Biochemist: A helical tryptophan stands out at this site on a bacterial XRE-family transcriptional regulator, and the binder is a nanobody.

The target sequence is: MRMHNPPHPGEVLKSLCLEPLGLSVTEAAEALGVSRKTLSSILNGRAGISPEMAIRLSMAFGTSAESWLNQQSMFDLWQAERRGPKPRVRRFKPTHREPNNGLEPTH

The starting nanobody is: EVQLVESGGGLVQPGGSLRLSCAASGFTGSQSPMSWVRQAPGKGLEWVADILLNNDKTYYVDSVKGRFTISRDNAKKSLYLQMNSLRAEDTAVYYCARHTEQSFLNQEADHRGQGTLVTVSS

The two are predicted to dock like this:
């Protein structure tokens, strides 16, 4: 299942993690061990969640690192499908082979 | 104990409107993200709409964008889905769902109601 216009993971971080705990950007950046600039870029949607950042977020907030990367991937896929022309790609059919009555194929 | 109770379903003609409600009870602490999901006959669950902690952060599946509006009233612990311009393909059982941060990121629900049936038929 895929969301229409899924939130950037920075919005999820801001709305569901920082704001409910009353954390400033400065406090959160210090706790995560990153610069305020790095964290601010994620929160405003200019930068994505790297695997290293996903690990830091999991340690700080108790969510799994995989969940942050999943949200990033959903956002990126949605953005890619809306940006630019859709690629021209031919669908391959699954190979289907009729049973060989009598002999095993040598293929 | 968390309970989610949906209401407002019924039979409606194509082009009609319905407003679904979800009354939430039995939880303490902070507000949480909520969703509407649906299950058409013989099909799996389909995500319809999400709402974060307030009405400014809403998200929709493509097939309902522009026709459905999710909203919440945090004082009443209630979630709503306004459904306009209904089509036969909107026929489904609609479920209200509540999330943690973790389950929202995974498109899972910690709690789901029993559902309300919407039938769109001539």
């Amino acid at each position: 299942m895929r969301m229409h216009n899924p939130p950037h993971p920075g919005e999820v971080l801001k709305s569901l993690c920082l704001e409910p705990l009353g954390l400033s950007v400065t406090e959160a950046a210090e706790a995560l061990g990153v610069s305020r600039k790095t964290l601010s870029s994620i929160l405003n949607g200019r930068a994505g969640i790297s695997p290293e950042m996903a690990i830091r977020l999991s340690m700080a907030f108790g969510t799994s690192a995989e969940s942050w990367l999943n949200q990033q991937s959903m956002f990126d896929l949605w953005q890619a499908e809306r940006r630019g022309p859709k690629p021209r790609v031919r669908r391959f059919k699954p190979t289907h082979r009729e049973p060989n009555n009598g002999l095993e194929p040598t293929h | 104990e968390v309970q989610l109770v949906e209401s407002g379903g019924g039979l409606v003609q194509p082009g009609g409107s319905l407003r679904l409600s979800c009354a939430a009870s039995g939880f303490t602490g902070s507000q949480s993200p909520m969703s509407w999901v649906r299950q058409a006959p013989g099909k799996g669950l389909e995500w319809v709409a999400d709402i974060l902690l307030n009405n400014d952060k809403t998200y929709y599946v493509d097939s309902v964008k522009g026709r459905f509006t999710i909203s919440r009233d945090n004082a009443k612990k209630s979630l709503y889905l306004q459904m306009n311009s209904l089509r036969a393909e909107d026929t489904a059982v609609y479920y209200c769902a509540r999330h943690t941060e973790q389950s929202f990121l995974n498109q899972e629900a910690d709690h789901r109601g029993q559902g309300t049936l919407v039938t769109v038929s001539s």

Numbering is sequential along each chain, with no antibody scheme. How should I read the comparisons?

Structural biologist: Every structure and outcome here is a computed prediction, untested by experiment. Each candidate is made from the template, the best design so far, and its substitutions carry forward only if it ranks higher.

Biochemist: The nanobody's Gln102, in CDR3, hydrogen-bonds to target Ser64 and Ser67, including the Ser64 backbone. Would you expect p.Gln102Leu to loosen the binder's hold?

Structural biologist: Yes, the predicted hold loosens. The candidate has no reliable placement, so its contacts are unknown, but a leucine side chain cannot make those hydrogen bonds, which probably explains the loss.

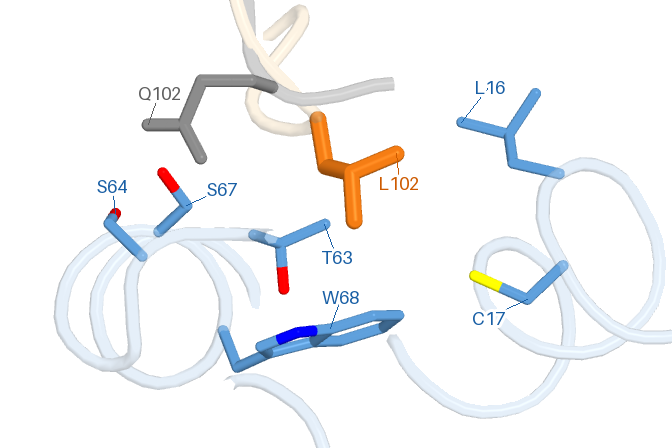
The p.Gln102Leu substitution, with the old side chain in gray, the new one in orange, and target residues including Thr63, Ser64 and Ser67 in blue. In every panel, a dashed line is a polar contact in that particular model; some don't hold up in repeat predictions, and the text doesn't count them.

Biochemist: Gln107 in CDR3 rests against target Met3 and Met74. Assuming p.Gln107Gly were built, would it beat the template?

Structural biologist: Most likely, yes, and it becomes the template. Gly107 only grazes target Met1 and Met74, while the binder's Asn106 gains a hydrogen bond to target Asn70. Removing the side chain may let the loop settle more favorably.

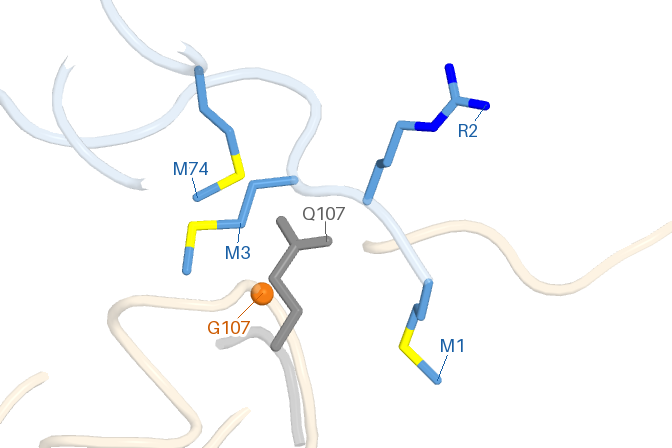
Position 107 with p.Gln107Gly, beside target Met1, Arg2, Met3 and Met74.

Biochemist: In CDR2, Leu53 touches target Leu16 and Pro20, and Lys57 forms a salt bridge with target Glu11. Do you estimate that p.Leu53Tyr with p.Lys57Ala improves, impairs or maintains binding?

Structural biologist: It likely impairs binding severely, and no dependable arrangement emerges. Alanine cannot keep the salt bridge, and tyrosine may fit the hydrophobic patch poorly, but the effects cannot be separated.

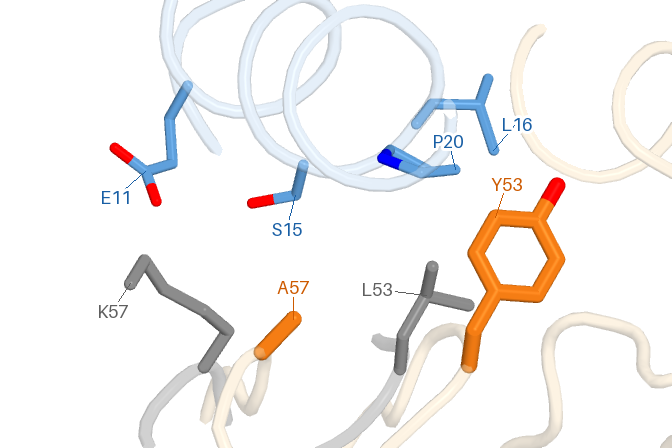
The p.Leu53Tyr and p.Lys57Ala pair, with target Glu11, Ser15, Leu16 and Pro20.

Biochemist: Glu101 in CDR3 lies against target Leu16. Would p.Glu101Leu weaken the grip?

Structural biologist: No, the predicted grip tightens greatly, making this the new template. Leu101 keeps the contact with target Leu16 and adds Cys17 and Thr63. This largely nonpolar spot probably suits leucine better than a carboxylate, which is costly to take out of water.

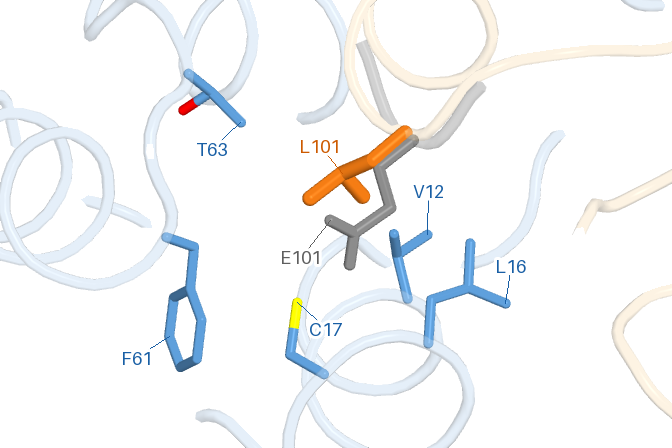
A view of p.Glu101Leu among target Val12, Leu16, Cys17, Phe61 and Thr63.

Biochemist: Leu52 in CDR2 also meets target Leu16. Would a p.Leu52Trp candidate outdo the template?

Structural biologist: Probably not; it is predicted to fall far short. The indole spreads over target Pro7, Glu11, Val12, Ser15 and Leu16, and binder Tyr59 gains a hydrogen bond to that glutamate. However, binder Leu53 loses target Leu16 and Pro20, and binder Lys57 no longer lies against Glu11. The ring seems to gain its contacts by displacing its neighbors.

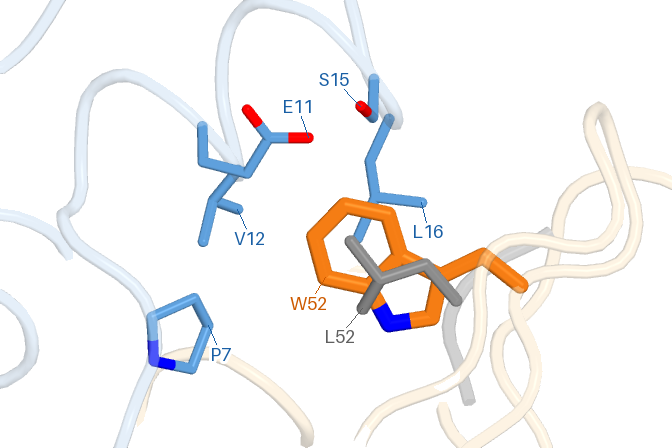
Target Pro7, Glu11, Val12, Ser15 and Leu16 around p.Leu52Trp.

Biochemist: Binder Leu52 and Leu53 share target Leu16, with Leu53 also reaching target Pro20. What is your estimate for p.Leu52Phe plus p.Leu53Tyr?

Structural biologist: Binding is likely much impaired. Phe52 touches target Ser15 and Leu16, while Tyr53 keeps only Pro20. Adjacent rings may be too bulky here, though neither can be blamed alone.

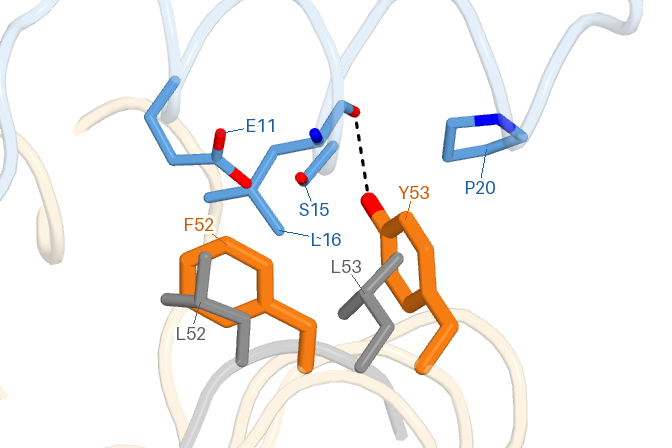
The p.Leu52Phe and p.Leu53Tyr pair near target Ser15, Leu16 and Pro20.

Biochemist: In CDR3, Asn106 hydrogen-bonds to target Ser67 and Asn70, and through its backbone to Arg2. Neighboring Gly107 brushes target Met1, Arg2 and Met74. Would p.Asn106Thr with p.Gly107Glu loosen the hold?

Structural biologist: Yes, the modelled hold loosens sharply. Thr106 touches target Ser67 but makes none of those bonds. Glu107 meets target Arg2 and Met74 and hydrogen-bonds to the Met3 backbone, while the backbone of binder Leu105 bonds to target Asn70. These gains apparently cannot repay losing asparagine's bonds, glycine's flexibility, or both.

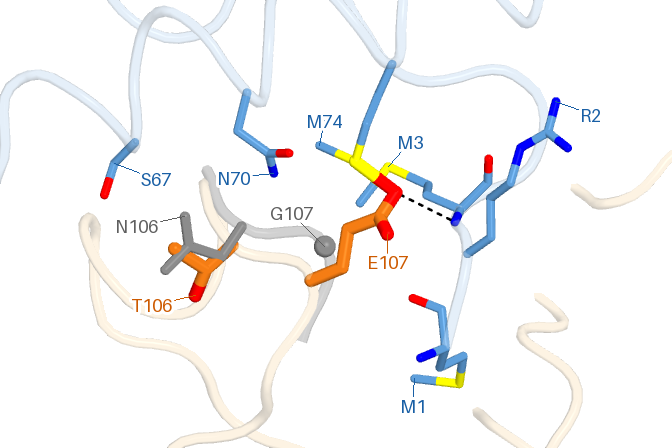
The p.Asn106Thr and p.Gly107Glu pair, with target Arg2, Met3, Ser67, Asn70 and Met74.

Biochemist: Binder Leu101 sits against target Leu16, Cys17 and Thr63. If p.Leu101Tyr were made, would it bind better than the template?

Structural biologist: Probably not; its predicted binding is far weaker. Its position on the target is uncertain, so I can only suggest that the long, rigid phenol overfills the space.

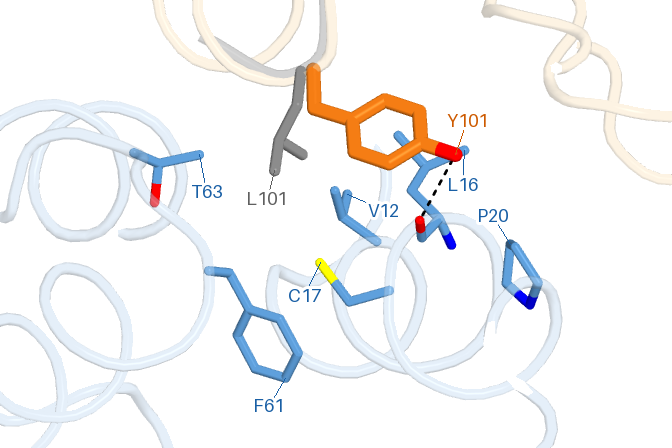
A view of p.Leu101Tyr with target Leu16, Cys17, Phe61 and Thr63.

Biochemist: Leu105 in CDR3 contacts that target tryptophan, Trp68, along with Thr63, Ser67 and Gln71. Does p.Leu105Ser improve, impair or maintain binding?

Structural biologist: It likely impairs it greatly, leaving no trustworthy pose. Small, polar serine presumably cannot replace leucine's hydrophobic contact with the tryptophan.

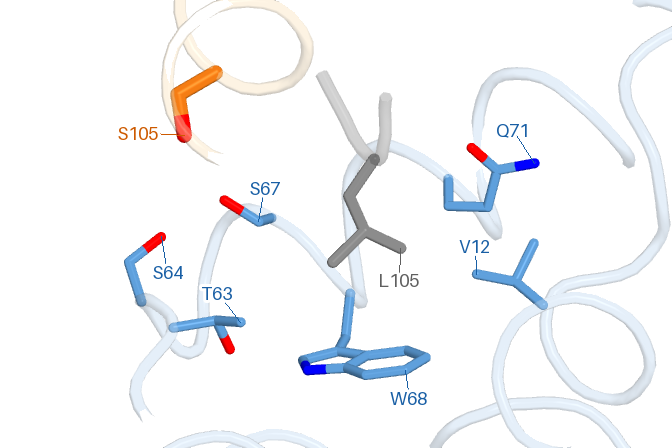
The p.Leu105Ser candidate laid onto the template's pose, with target Thr63, Ser67, Trp68 and Gln71.

Biochemist: Take the same leucine, with the same neighbors. Would you expect p.Leu105Phe to loosen the hold?

Structural biologist: Yes, by a large predicted margin. Phe105 touches target Val12, Ser67, Trp68 and Gln71, but other binder residues suffer: Leu101 loses target Cys17, Gln102 loses a hydrogen bond to target Ser64, and Phe104 loses target Val12. The ring probably pushes the loop out of position.

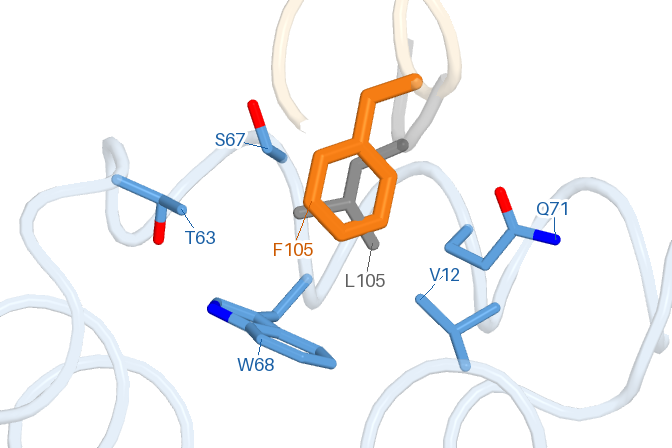
Target Val12, Thr63, Ser67, Trp68 and Gln71 around p.Leu105Phe.

Biochemist: Asp110 in CDR3 has no lasting contact with the target. Would p.Asp110Glu beat the template?

Structural biologist: Probably not; they are predicted to be about even, so the template stays. Glu110 keeps the charge and likewise makes no stable contact. Binder Leu53 loses touch with target Pro20, apparently at little cost.

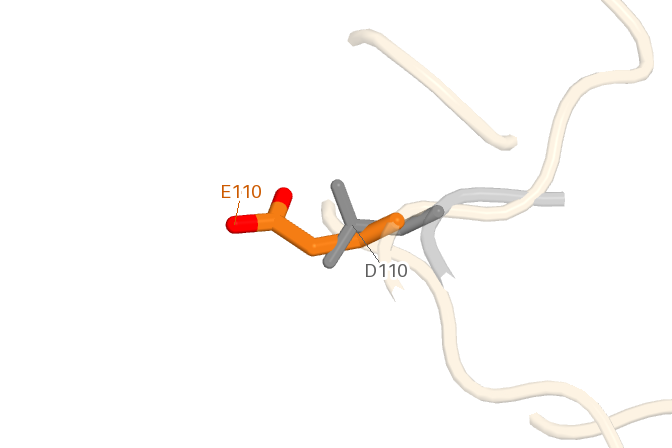
The p.Asp110Glu substitution, with no target residue near enough to draw.

Biochemist: Binder Gln102 touches target Thr63 and hydrogen-bonds to Ser64 and Ser67, while Ala109 in CDR3 has no consistent partner. How do you estimate p.Gln102Glu with p.Ala109Ile affects binding?

Structural biologist: It likely improves, and both enter the template. Glu102 preserves glutamine's contacts, including the bond to the target's Ser64 backbone. Ile109 reaches target Met1, and binder Asn106 now nestles against target Ser67. A carboxylate accepts hydrogen bonds well and isoleucine suits methionine, so either or both could be responsible.

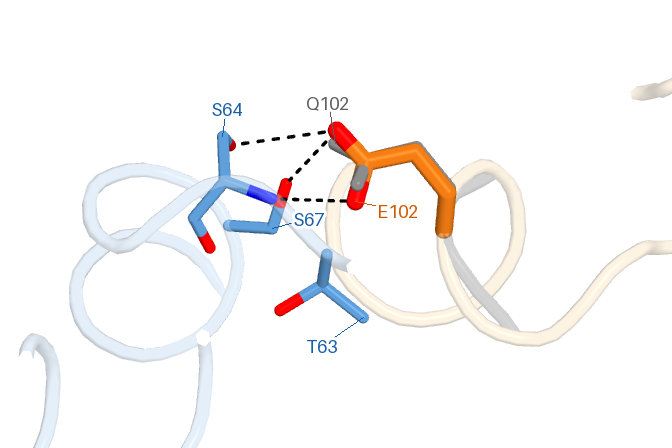
The p.Gln102Glu substitution beside target Thr63, Ser64 and Ser67.

Biochemist: Now binder Ile109 meets target Met1, and binder Leu101 still meets target Leu16, Cys17 and Thr63. Would p.Leu101Tyr with p.Ile109Phe slacken the grip?

Structural biologist: Yes, the computed grip is far looser. Phe109 retains Met1 and binder Leu105 gains target Thr63, but Tyr101 keeps only Leu16. Tyrosine's poor result on its own makes it the likelier cause, leaving phenylalanine's effect unknown.

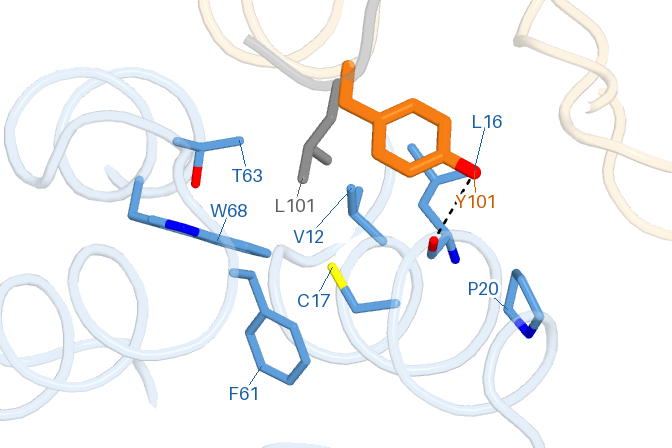
Position 101 with p.Leu101Tyr, near target Leu16, Cys17, Thr63 and Trp68.

Biochemist: Binder Glu102 engages target Thr63, Ser64 and Ser67. Binder Leu105 lies against target Val12, Ser67, Trp68 and Gln71, with a backbone-to-backbone hydrogen bond to Gln71. Would p.Glu102His with p.Leu105Lys surpass the template?

Structural biologist: Probably not; it is expected to fall far below, with no well-defined pose. Histidine may not reproduce the bonds to the serines, and lysine brings charge into hydrophobic surroundings. Their shares are unresolved.

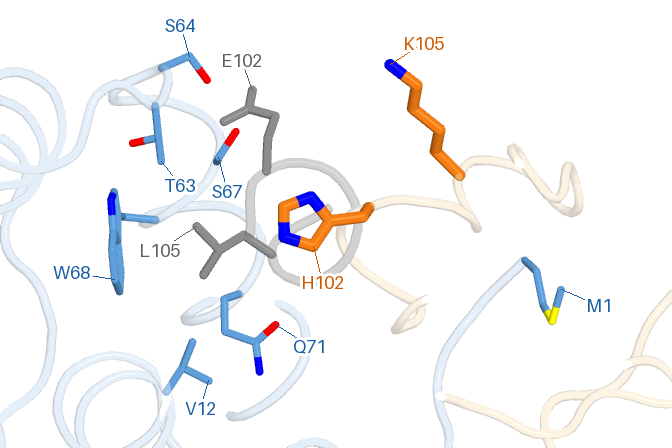
The p.Glu102His and p.Leu105Lys candidate laid onto the template's pose, with target Ser64, Ser67, Trp68 and Gln71.

Biochemist: Binder Leu53 covers target Leu16 and Pro20, and binder Leu101 covers target Leu16, Cys17 and Thr63. Is binding better, worse or unchanged with p.Leu53Phe plus p.Leu101Tyr?

Structural biologist: Likely far worse. The complex is too uncertain to read contacts from. The result fits the other Tyr101 candidates, so it says little about Phe53 itself.

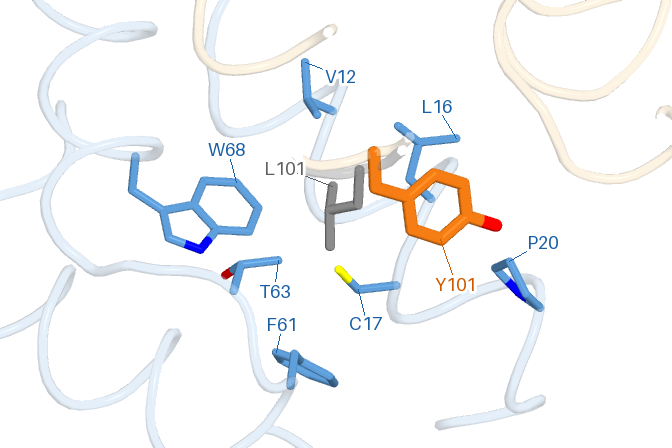
Target Leu16, Cys17, Pro20 and Thr63 around p.Leu101Tyr.

Biochemist: On this template, with binder Leu105 against target Val12, Ser67, Trp68 and Gln71, would p.Leu105Phe loosen the hold?

Structural biologist: Yes, the predicted loss is again large. Phe105 touches the same residues but lacks the backbone bond to Gln71. Binder Phe104 loses target Val12, and binder Asn106 loses both its packing and its hydrogen bond with target Ser67. The extra bulk again seems to disturb the loop.

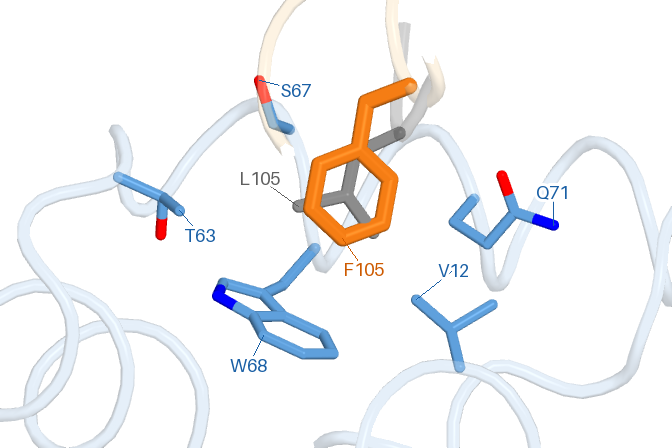
A view of p.Leu105Phe with target Val12, Ser67, Trp68 and Gln71.

Biochemist: Suppose p.Leu105Tyr replaces that same leucine beside target Trp68. Would it beat the template?

Structural biologist: Probably not; it is predicted to trail badly. No convincing placement emerges, but tyrosine plausibly shares phenylalanine's crowding and adds a hydroxyl that needs a partner.

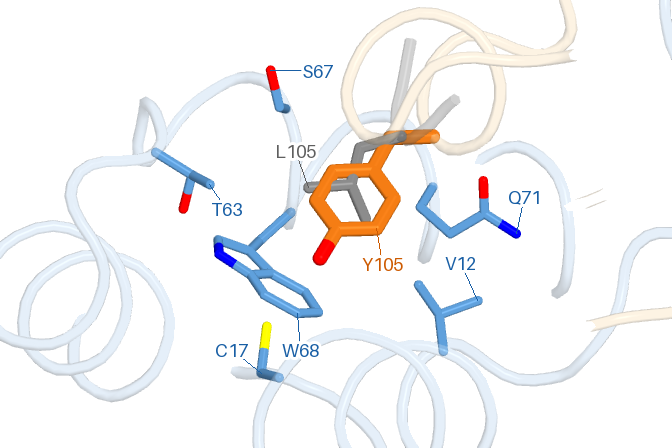
The p.Leu105Tyr substitution among target Val12, Cys17, Trp68 and Gln71.

Biochemist: Ser30 in CDR1 makes no persistent target contact. Does p.Ser30Asp improve, impair or maintain binding?

Structural biologist: It likely maintains it, and the template keeps serine. Asp30 also stays off the interface, which probably explains the tie. Elsewhere, binder Tyr59 picks up target Asn5, and binder Lys65 comes near the similarly charged target Arg82, without evident net effect.

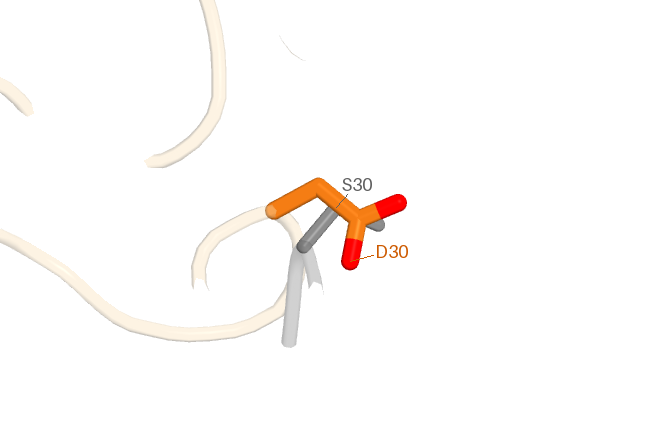
The p.Ser30Asp substitution, with no target residue close enough to show.

Biochemist: In CDR2, Asp50 touches target Met3, and Leu52 touches target Leu16. Would you expect p.Asp50Gly with p.Leu52Phe to loosen the hold?

Structural biologist: Yes, it is predicted to loosen. Gly50 loses Met3, and Phe52 trades Leu16 for target Pro7, Glu11 and Ser15. Binder Leu105 loses its backbone bond to target Gln71, and binder Asn106 its bond to target Asn70, suggesting that the pair's effect spreads into CDR3.

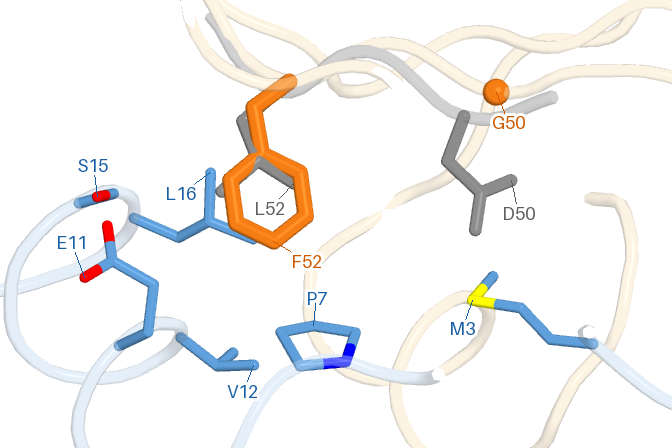
The p.Asp50Gly and p.Leu52Phe pair, with target Met3, Pro7, Glu11, Ser15 and Leu16.

Biochemist: Which design ranks highest overall?

Structural biologist: The one carrying p.Glu101Leu, p.Gln102Glu, p.Gln107Gly and p.Ala109Ile. It is predicted to bind far better than the start, with a confidently modelled interface.

Its sequence is: EVQLVESGGGLVQPGGSLRLSCAASGFTGSQSPMSWVRQAPGKGLEWVADILLNNDKTYYVDSVKGRFTISRDNAKKSLYLQMNSLRAEDTAVYYCARHTLESFLNGEIDHRGQGTLVTVSS

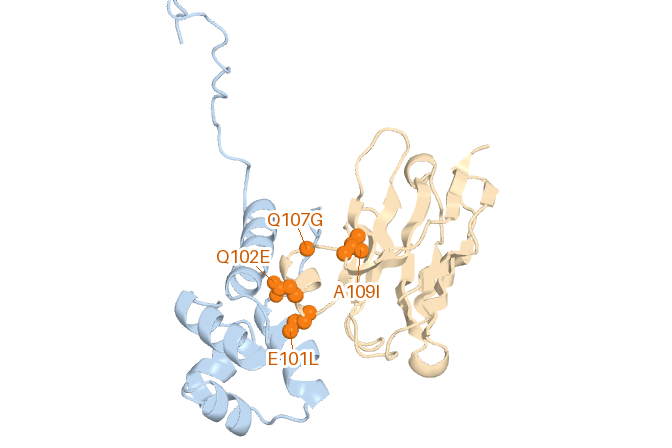
The whole final complex, with the target in pale blue, the binder in pale orange, and side chains that differ from the start as orange spheres.

Biochemist: So what does this target want from a binder?

Structural biologist: The predictions favor moderately sized hydrophobic side chains bordered by hydrogen bonds. The clearest preferences are in CDR3: leucine at 101, against target Leu16, Cys17 and Thr63, and leucine at 105, against target Val12 and Trp68. Binder position 102 appears to want glutamate or glutamine for target Ser64 and Ser67, and glycine beats glutamine at 107. In CDR2, leucines at 52 and 53 cover target Leu16.

The favored binder also has Asn106 bonding to target Ser67 and Asn70, Lys57 pairing with target Glu11, and Ile109 against target Met1, although these positions, like 53, change only in combinations. Binder Phe104 and the framework's Trp47 both meet target Met3 but are never varied.

The predictions argue against aromatic rings at binder positions 52, 101 and 105, glutamate at 101, leucine at 102 and serine at 105, while the substitutions at 30 and 110 make little difference. Above all, they favor side chains that fit without costing their neighbors contacts.